The starting design was a 120-residue nanobody (VHH) directed at a TIGR02450 family Trp-rich protein from Pseudomonadota.

Target sequence: MNKIHPKKLLHSKWTATSPKNKEKHFVVTEMELDEDGNVVQCVIEAVMSKREQEMNWQDLKDPELWRQGWK

Starting design: EVQLLESGGGEVQPGGSLRLSCAASGFTFRLNEMSWYRQAPGKQREWVSEIKTDGDTNYAESVKGRFTISRDNAKNTLYLQMSSLRAEDTAVYYCAKTRNPFLGPPPIHWGQGTLVTVKP

A model of the two together, with the target as the first chain:
């Protein structure tokens, strides 16, 4: 599993391991935590298209889906 | 909790029109790609259309020019305008929320569906 901490996710860089639509590189553009430290918003942006989507931040833990950094 | 509720199905004559709606809750609608699927009796569920967060749309070849997907982000509602309906369009239509459209097989949440019947 990728080792990630939700407080360090904002602006983090990610690579899709099996990219679709030529969208390989991504950046986390929005992160919101509630008062208890739970993630209530995580938004990822495809660098090439600028298309944003809400995501479950825990999906970034799966190295079969995501590789940390722009590789 | 993600909830998707389809409505607007019914019986229609060939060549007729219907507008399907999907009321969405439990997630930030505007930041999620949405899709319509359908399942005819005895067949596998098939993709019909998608609308992306930037408004871009795609359609299955069998429905291009006849169906229009749209969304109203202020009302958290997804639409499918169907026209020039044919007998082969008879199916249960499902609203779907895509888990992550960038990577893999798209839907993880389905509505209960709404039946569209095109009479012979």
């Amino acid at each position: 599993m990728n080792k990630i901490h939700p407080k360090k996710l904002l602006h983090s860089k990610w690579t899709a391991t099996s990219p679709k639509n030529k969208e390989k590189h991504f950046v986390v553009t929005e992160m919101e935590l509630d008062e208890d430290g739970n993630v209530v918003q995580c938004v990822i942006e495809a660098v090439m298209s600028k298309r944003e989507q809400e995501m479950n931040w825990q999906d970034l833990k799966d190295p079969e889906l995501w590789r940390q950094g722009w590789k | 909790e993600v909830q998707l509720l389809e409505s607007g199905g019914g019986e229609v004559q060939p060549g007729g029109s219907l507008r399907l709606s999907c009321a969405a809750s439990g997630f930030t609608f505007r930041l999620n790609e949405m899709s319509w699927y359908r399942q005819a009796p005895g067949k596998q569920r098939e993709w019909v259309s998608e609308i992306k967060t930037d408004g871009d749309t795609n359609y299955a070849e069998s429905v291009k020019g006849r169906f229009t997907i749209s969304r109203d982000n202020a009302k958290n509602t997804l639409y499918l305008q169907m026209s020039s309906l044919r007998a082969e369009d008879t199916a249960v239509y499902y609203c779907a929320k895509t888990r992550n459209p960038f990577l893999g097989p798209p839907p993880i949440h389905w509505g209960q569906g709404t039946l569209v019947t095109v009479k012979p």

No experiment stands behind these structures or binding outcomes; all are computed predictions. Numbering is sequential along each chain, not by an antibody scheme, and residues belong to the binder unless marked as the target's.

The nanobody sat with all three CDR loops against the target strand running from Arg51 to Glu54. In CDR1, Thr28 and Asn32 hydrogen-bonded to target Glu54, and Leu31 paired with it backbone to backbone. In CDR2, Thr53 bonded to the backbone of target Glu52, while Lys52 and Asp54 rested against target Arg51, the lysine bringing like charges together. In CDR3, Arg99 formed a salt bridge with target Asp59 and Pro101 lay against target Gln53. Phe102 nestled among target Glu23, Phe26, Ile44, Ala46, Arg51 and Gln53, and Leu103 met target Ala16, Leu65 and Trp66. Each variant was made from, and compared with, the best design so far, called the working design.

The first substitution, Arg99His, replaced the arginine paired with target Asp59. With it in place, predicted binding stayed about level, and the arginine was retained. His99 gave up the salt bridge and made a backbone hydrogen bond to target Gln53, suggesting that the charge pair was dispensable or that the new bond compensated.

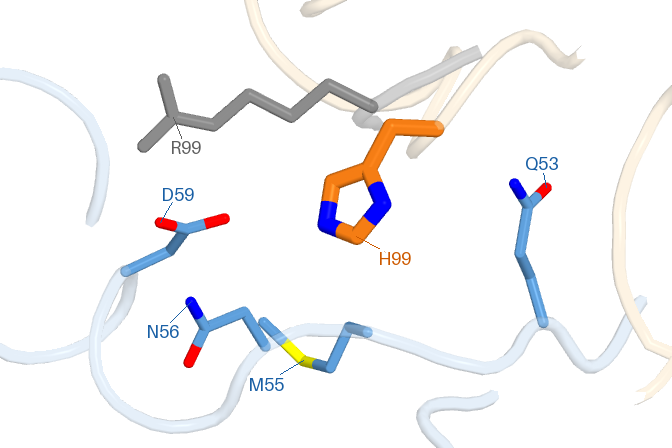
Arg99His near target Gln53, Met55, Asn56 and Asp59, with the old side chain gray, the new one orange and target residues blue. Here and below, any dashes link polar atoms that lie close in one sampled model; some don't hold up in repeat predictions, and the text doesn't count them.

Pro101Val changed the proline lying against target Gln53. Predicted affinity worsened, and the substitution was dropped. The variant could not be placed reliably on the target. Proline restricts its own backbone, so it may have held CDR3 in a shape that presented Phe102 and Leu103.

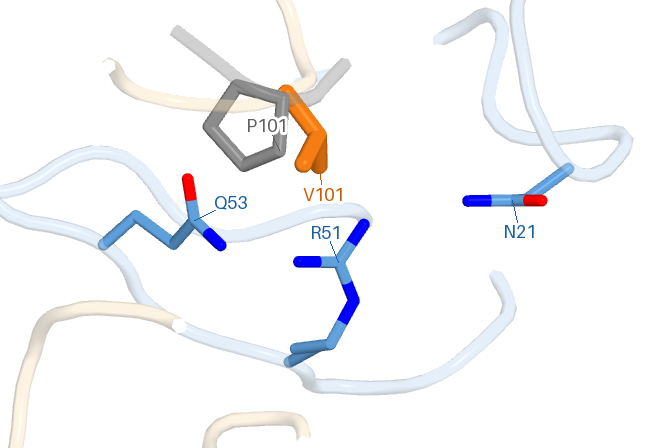
Pro101Val with target Asn21, Arg51 and Gln53.

Pro106Ala altered another CDR3 proline, this one without a lasting target contact. The binder bearing it was predicted to outperform the starting design and became the working design. Ala106 made no consistent contact either, so the contacts did not explain the gain; an effect on loop shape was possible.

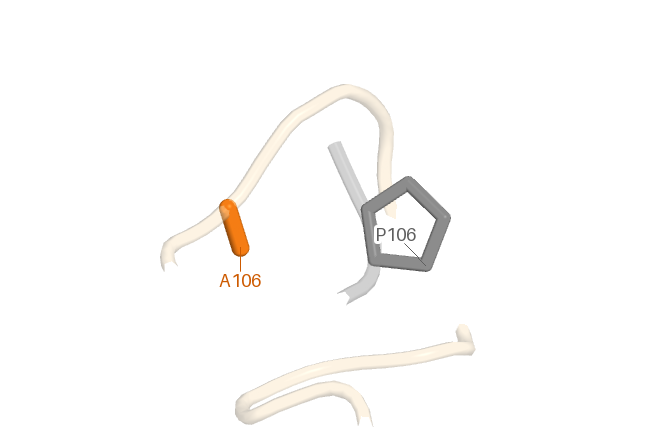
Pro106Ala, with the old binder laid onto the new pose and no target residue near enough to draw.

Phe27Asn and Thr53Val came together. Phe27 had grazed target Glu54, and Thr53 had bonded to the backbone of target Glu52. Modelled association was strongly disfavored relative to the working design, and neither was kept. No dependable pose emerged. An aromatic residue at 27 often supports the fold of CDR1, so its loss may have mattered, but this variant could not separate the two effects.

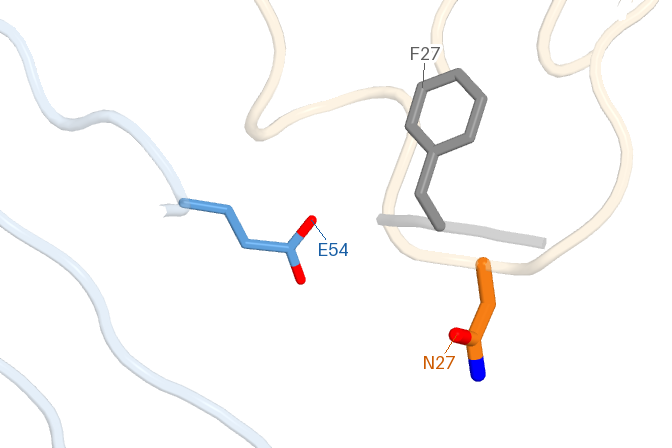
Phe27Asn near target Glu54, with the variant laid onto the earlier design's pose.

Leu31Ile was paired with Asn100His. In the working design, Leu31 lay against target Val43 and Glu54 and made backbone hydrogen bonds to target Gln53 and Glu54, while Asn100 only brushed target Asp59 and Trp66. The variant showed a large loss in predicted affinity and was set aside. Its placement was uncertain. Isoleucine branches next to the backbone and might have crowded the pairing, although the histidine could also have contributed.

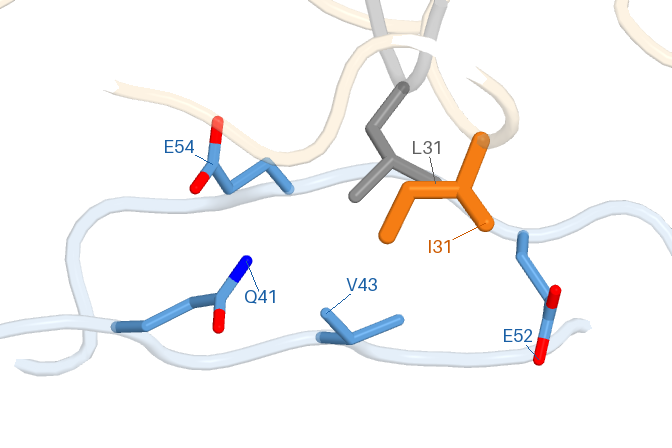
Leu31Ile with target Gln41, Val43, Glu52 and Glu54.

Thr53Ile and Arg99Lys changed the partners of target Glu52 and Asp59, respectively. The computed consequence was greatly weakened binding, so the working design stood. There was no trustworthy pose to inspect. Lysine kept the positive charge, making the bulkier isoleucine the likelier cause, though neither was tested alone.

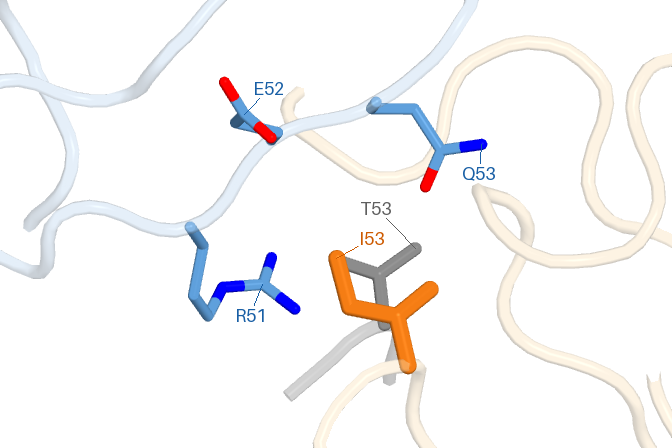
Thr53Ile with target Arg51, Glu52 and Gln53.

Thr28Asn replaced a threonine that hydrogen-bonded to target Glu54 through both backbone and side chain. With asparagine in place, predicted binding fell, and threonine stayed. Asn28 merely skimmed target Gln41 and Glu54. Its longer amide probably could not reproduce the bonding geometry of the short hydroxyl side chain.

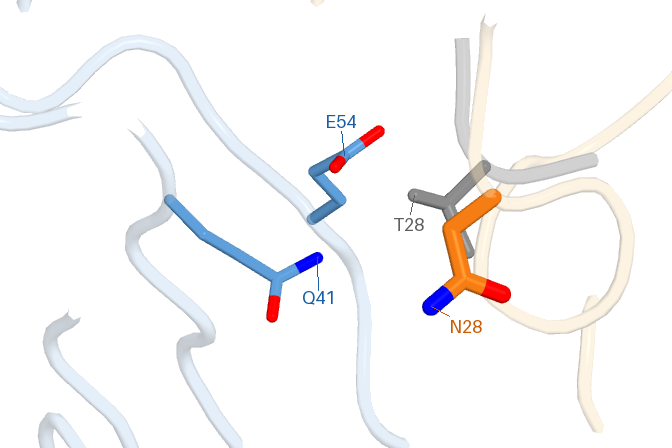
Thr28Asn with target Gln41 and Glu54.

Leu31Ser and Asn100Met exchanged the leucine on target Val43 and Glu54 and the asparagine near target Asp59 and Trp66. Expected affinity worsened sharply, and the pair was discarded. No clear binding arrangement was found. Serine would offer little of leucine's nonpolar surface, but the methionine's share remained unknown.

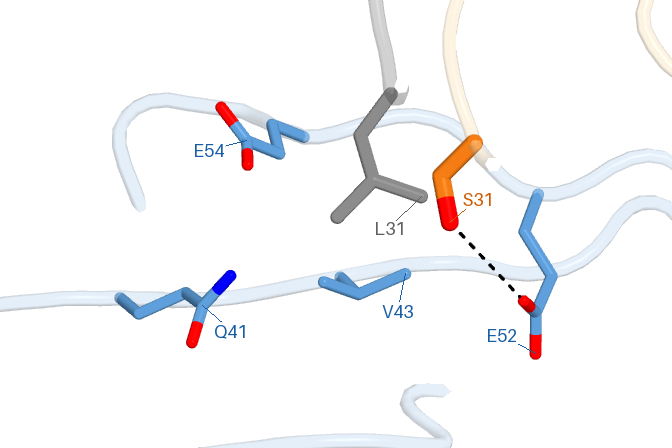
Leu31Ser with target Gln41, Val43, Glu52 and Glu54.

Leu31Ser appeared again with Asp54Tyr, which replaced the aspartate resting on target Arg51. This binder was predicted to underperform the working design by a wide margin and was not kept. It too lacked a reliable pose. The shared serine became a stronger suspect, though a large ring beside the target arginine might have carried its own cost.

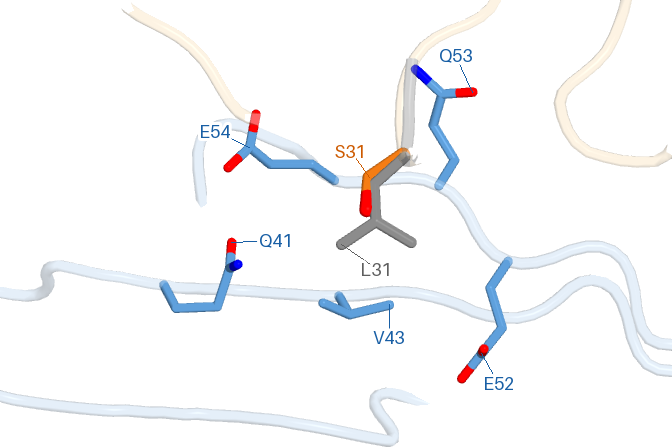
Leu31Ser near target Gln41, Val43, Glu52, Gln53 and Glu54, with the variant laid onto the earlier design's pose.

Leu31Arg changed only the leucine lying on target Val43 and Glu54. Computed association was heavily disfavored, and leucine remained. The variant found no convincing placement. Here the loss belonged to position 31 alone, plausibly because a long, charged side chain suited the nonpolar contact with target Val43 poorly.

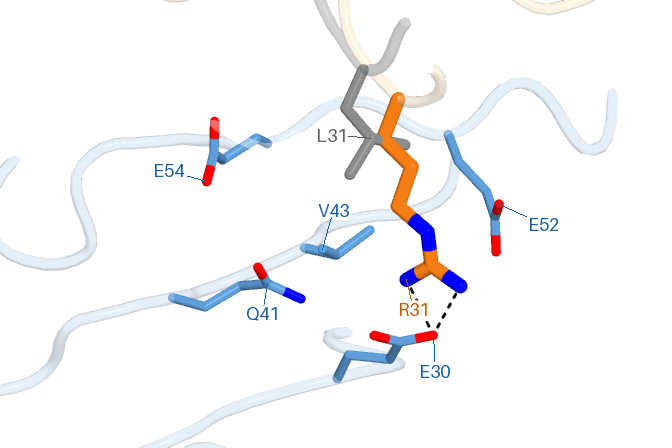
Leu31Arg with target Glu30, Gln41, Val43, Glu52 and Glu54.

Thr28Arg and Asn32Leu each replaced a hydrogen-bonding partner of target Glu54. The variant suffered a large loss in predicted affinity and was dropped. Its pose was unresolved. Leucine has no side-chain hydrogen-bond donor, and arginine, despite its complementary charge, may have been too long for the site.

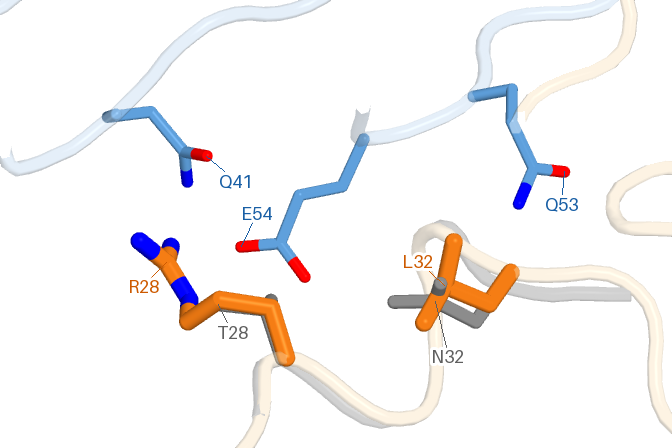
Thr28Arg and Asn32Leu near target Gln41, Gln53 and Glu54, with the variant laid onto the earlier design's pose.

Glu33Tyr and Asp54Lys changed a glutamate lightly touching target Gln53 and the aspartate against target Arg51. The predicted consequence was much weaker binding, and neither went forward. New contacts could not be assigned. Removing two acids while adding a positive charge near the target arginine may have made this region repulsive.

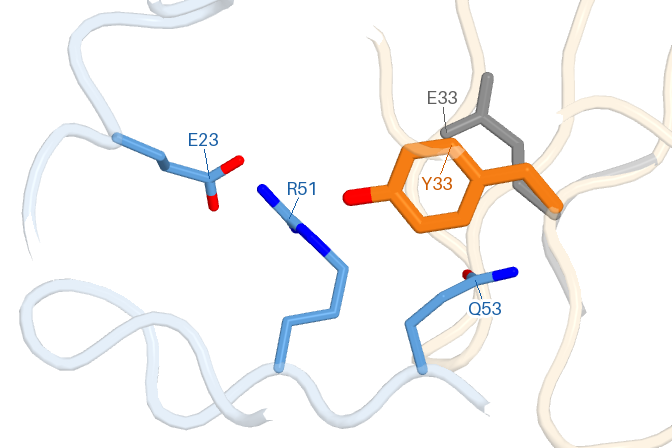
Glu33Tyr near target Glu23, Arg51 and Gln53, with the variant laid onto the earlier design's pose.

Leu31Tyr and Thr53Lys replaced the leucine on target Val43 and Glu54 and the threonine bonded to target Glu52. With both in place, modelled binding fell steeply, leaving the working design unchanged. The binder settled into no credible pose. Either larger side chain could have obstructed the close approach to the target strand.

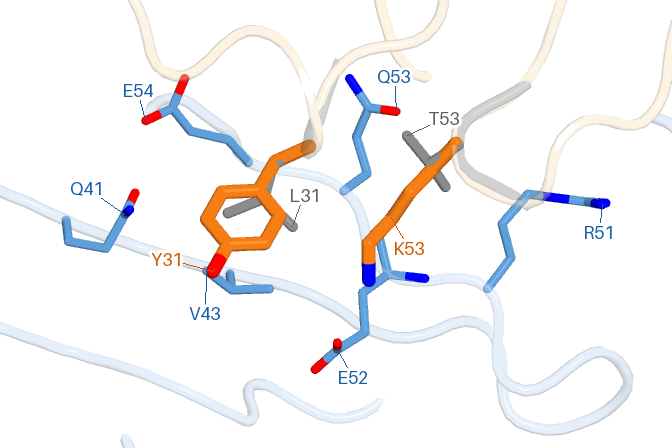
Leu31Tyr and Thr53Lys with target Gln41, Val43 and Arg51 through Glu54.

Lys52Trp and Arg99Lys changed the lysine against target Arg51 and the arginine paired with target Asp59. Predicted affinity improved greatly, and both joined Ala106 in the working design. Trp52 lay against target Arg51, and Lys99 preserved the salt bridge. Nearby, Asp56 gained packing and a salt bridge with target Arg51, and Thr53 gained packing against target Glu52. The tryptophan plausibly relieved charge repulsion and offered the arginine an aromatic face, although its effect was not isolated from that of Lys99.

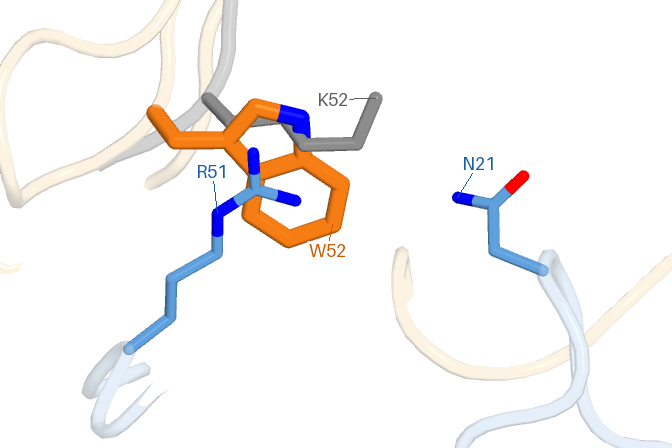
Lys52Trp with target Asn21 and Arg51.

Thr53Val, now alone, replaced the threonine that touched target Glu52 and bonded to its backbone. The binder was predicted to perform much like the working design, which kept threonine. Val53 held the packing without the hydrogen bond, while Leu31 lost its packing on target Glu54 and Asp56 its packing on target Arg51. The hydroxyl thus appeared dispensable. That pointed to Phe27Asn in the earlier pair, with the caveat that the background had since changed.

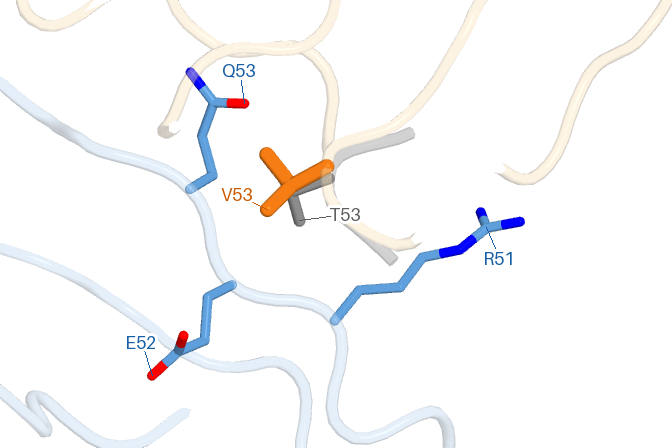
Thr53Val with target Arg51, Glu52 and Gln53.

Thr98Lys and Gly104Arg were both in CDR3, where Thr98 had grazed target Gln53 and Gly104 had paired backbones with target Ser18. Predicted association was disfavored relative to the working design, and both were left out. Arg104 kept the backbone bond and leaned on target Lys20, Lys98 put its charge near that same lysine, and Thr53 lost its packing on target Glu52. Repulsion around target Lys20 was a reasonable explanation.

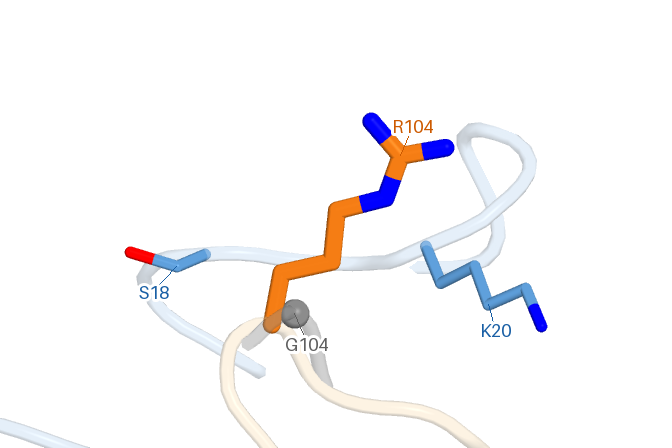
Gly104Arg with target Ser18 and Lys20.

Asn58Lys and Asn100Arg replaced one asparagine with no persistent contact and another that brushed target Asp59 and Leu65. The variant showed a gain in predicted affinity and became the working design. Lys58 just reached target Asn21, and Arg100 lay against target Leu65. Glu33 gained a salt bridge with target Lys20, Trp52 met target Asn21, and Asn32 packed against target Glu54 while losing a hydrogen bond to target Gln53. Thr53 and Asp56 lost packing on target Glu52 and Arg51, respectively. The gain may have come from arginine's longer reach or from this wider resettling; neither substitution could be credited alone.

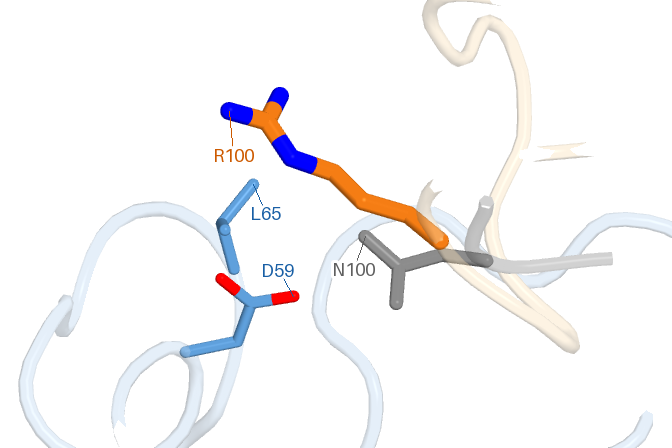
Asn100Arg with target Asp59 and Leu65.

Glu33Phe and Gly104Glu changed the glutamate now engaging target Lys20 and Gln53 and the glycine bonded to target Ser18. The computed consequence was far weaker binding, and the pair was rejected. Phe33 kept the backbone bond to target Gln53 but lost the side-chain hydrogen bond and the salt bridge. Glu104 kept its backbone bond and touched target Lys20. Asn32, Trp52 and Pro101 lost packing on target Glu54, Asn21 and Met55, respectively. Losing the Glu33 carboxylate probably hurt, but both variants that replaced Gly104 fared worse despite opposite charges, so glycine's flexibility may also have mattered.

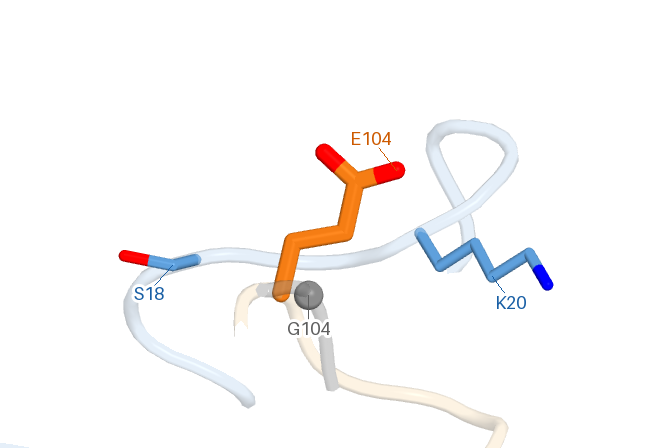
Gly104Glu with target Ser18 and Lys20.

The best design overall carried Lys52Trp, Asn58Lys, Arg99Lys, Asn100Arg and Pro106Ala. It was predicted to bind far better than the starting design, with a confidently modelled interface.

Final design: EVQLLESGGGEVQPGGSLRLSCAASGFTFRLNEMSWYRQAPGKQREWVSEIWTDGDTKYAESVKGRFTISRDNAKNTLYLQMSSLRAEDTAVYYCAKTKRPFLGPAPIHWGQGTLVTVKP

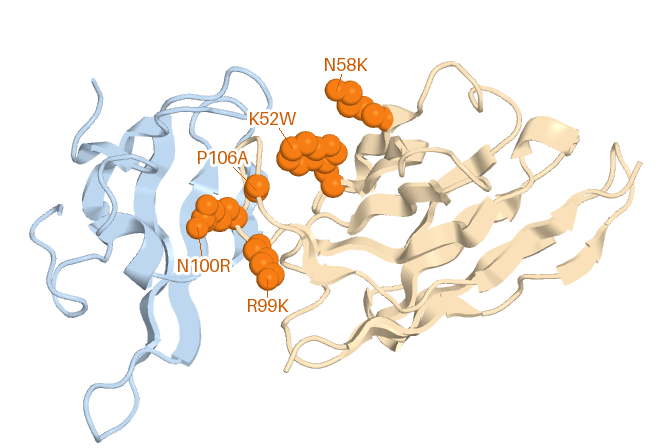
The whole final complex, with the target pale blue, the binder pale orange and side chains that differ from the start as orange spheres.

The predictions favored a binder that held target Glu54 with short hydrogen-bonding side chains at 28 and 32 and a backbone-paired leucine at 31. Every variant that altered these positions fared worse, with single substitutions making the case at 28 and 31. Around target Arg51 they favored an aromatic residue at 52 and acids at 54 and 56, both of which formed salt bridges in the final design. Target Lys20 was likewise met by acids, Glu33 and Glu50. Position 53 accepted a small threonine or valine, whereas pairs containing larger residues there fared badly.

In CDR3, the favored design kept Pro101 and Gly104 around the hydrophobic Phe102 and Leu103, whose importance rested on their contacts, since neither was varied. Position 99 was fairly tolerant, alanine was preferred to proline at 106, and Arg100 and Lys58 helped as a pair. The predictions argued against disturbing CDR1, including Phe27, removing Pro101, or adding positive charge close to target Lys20 or Arg51.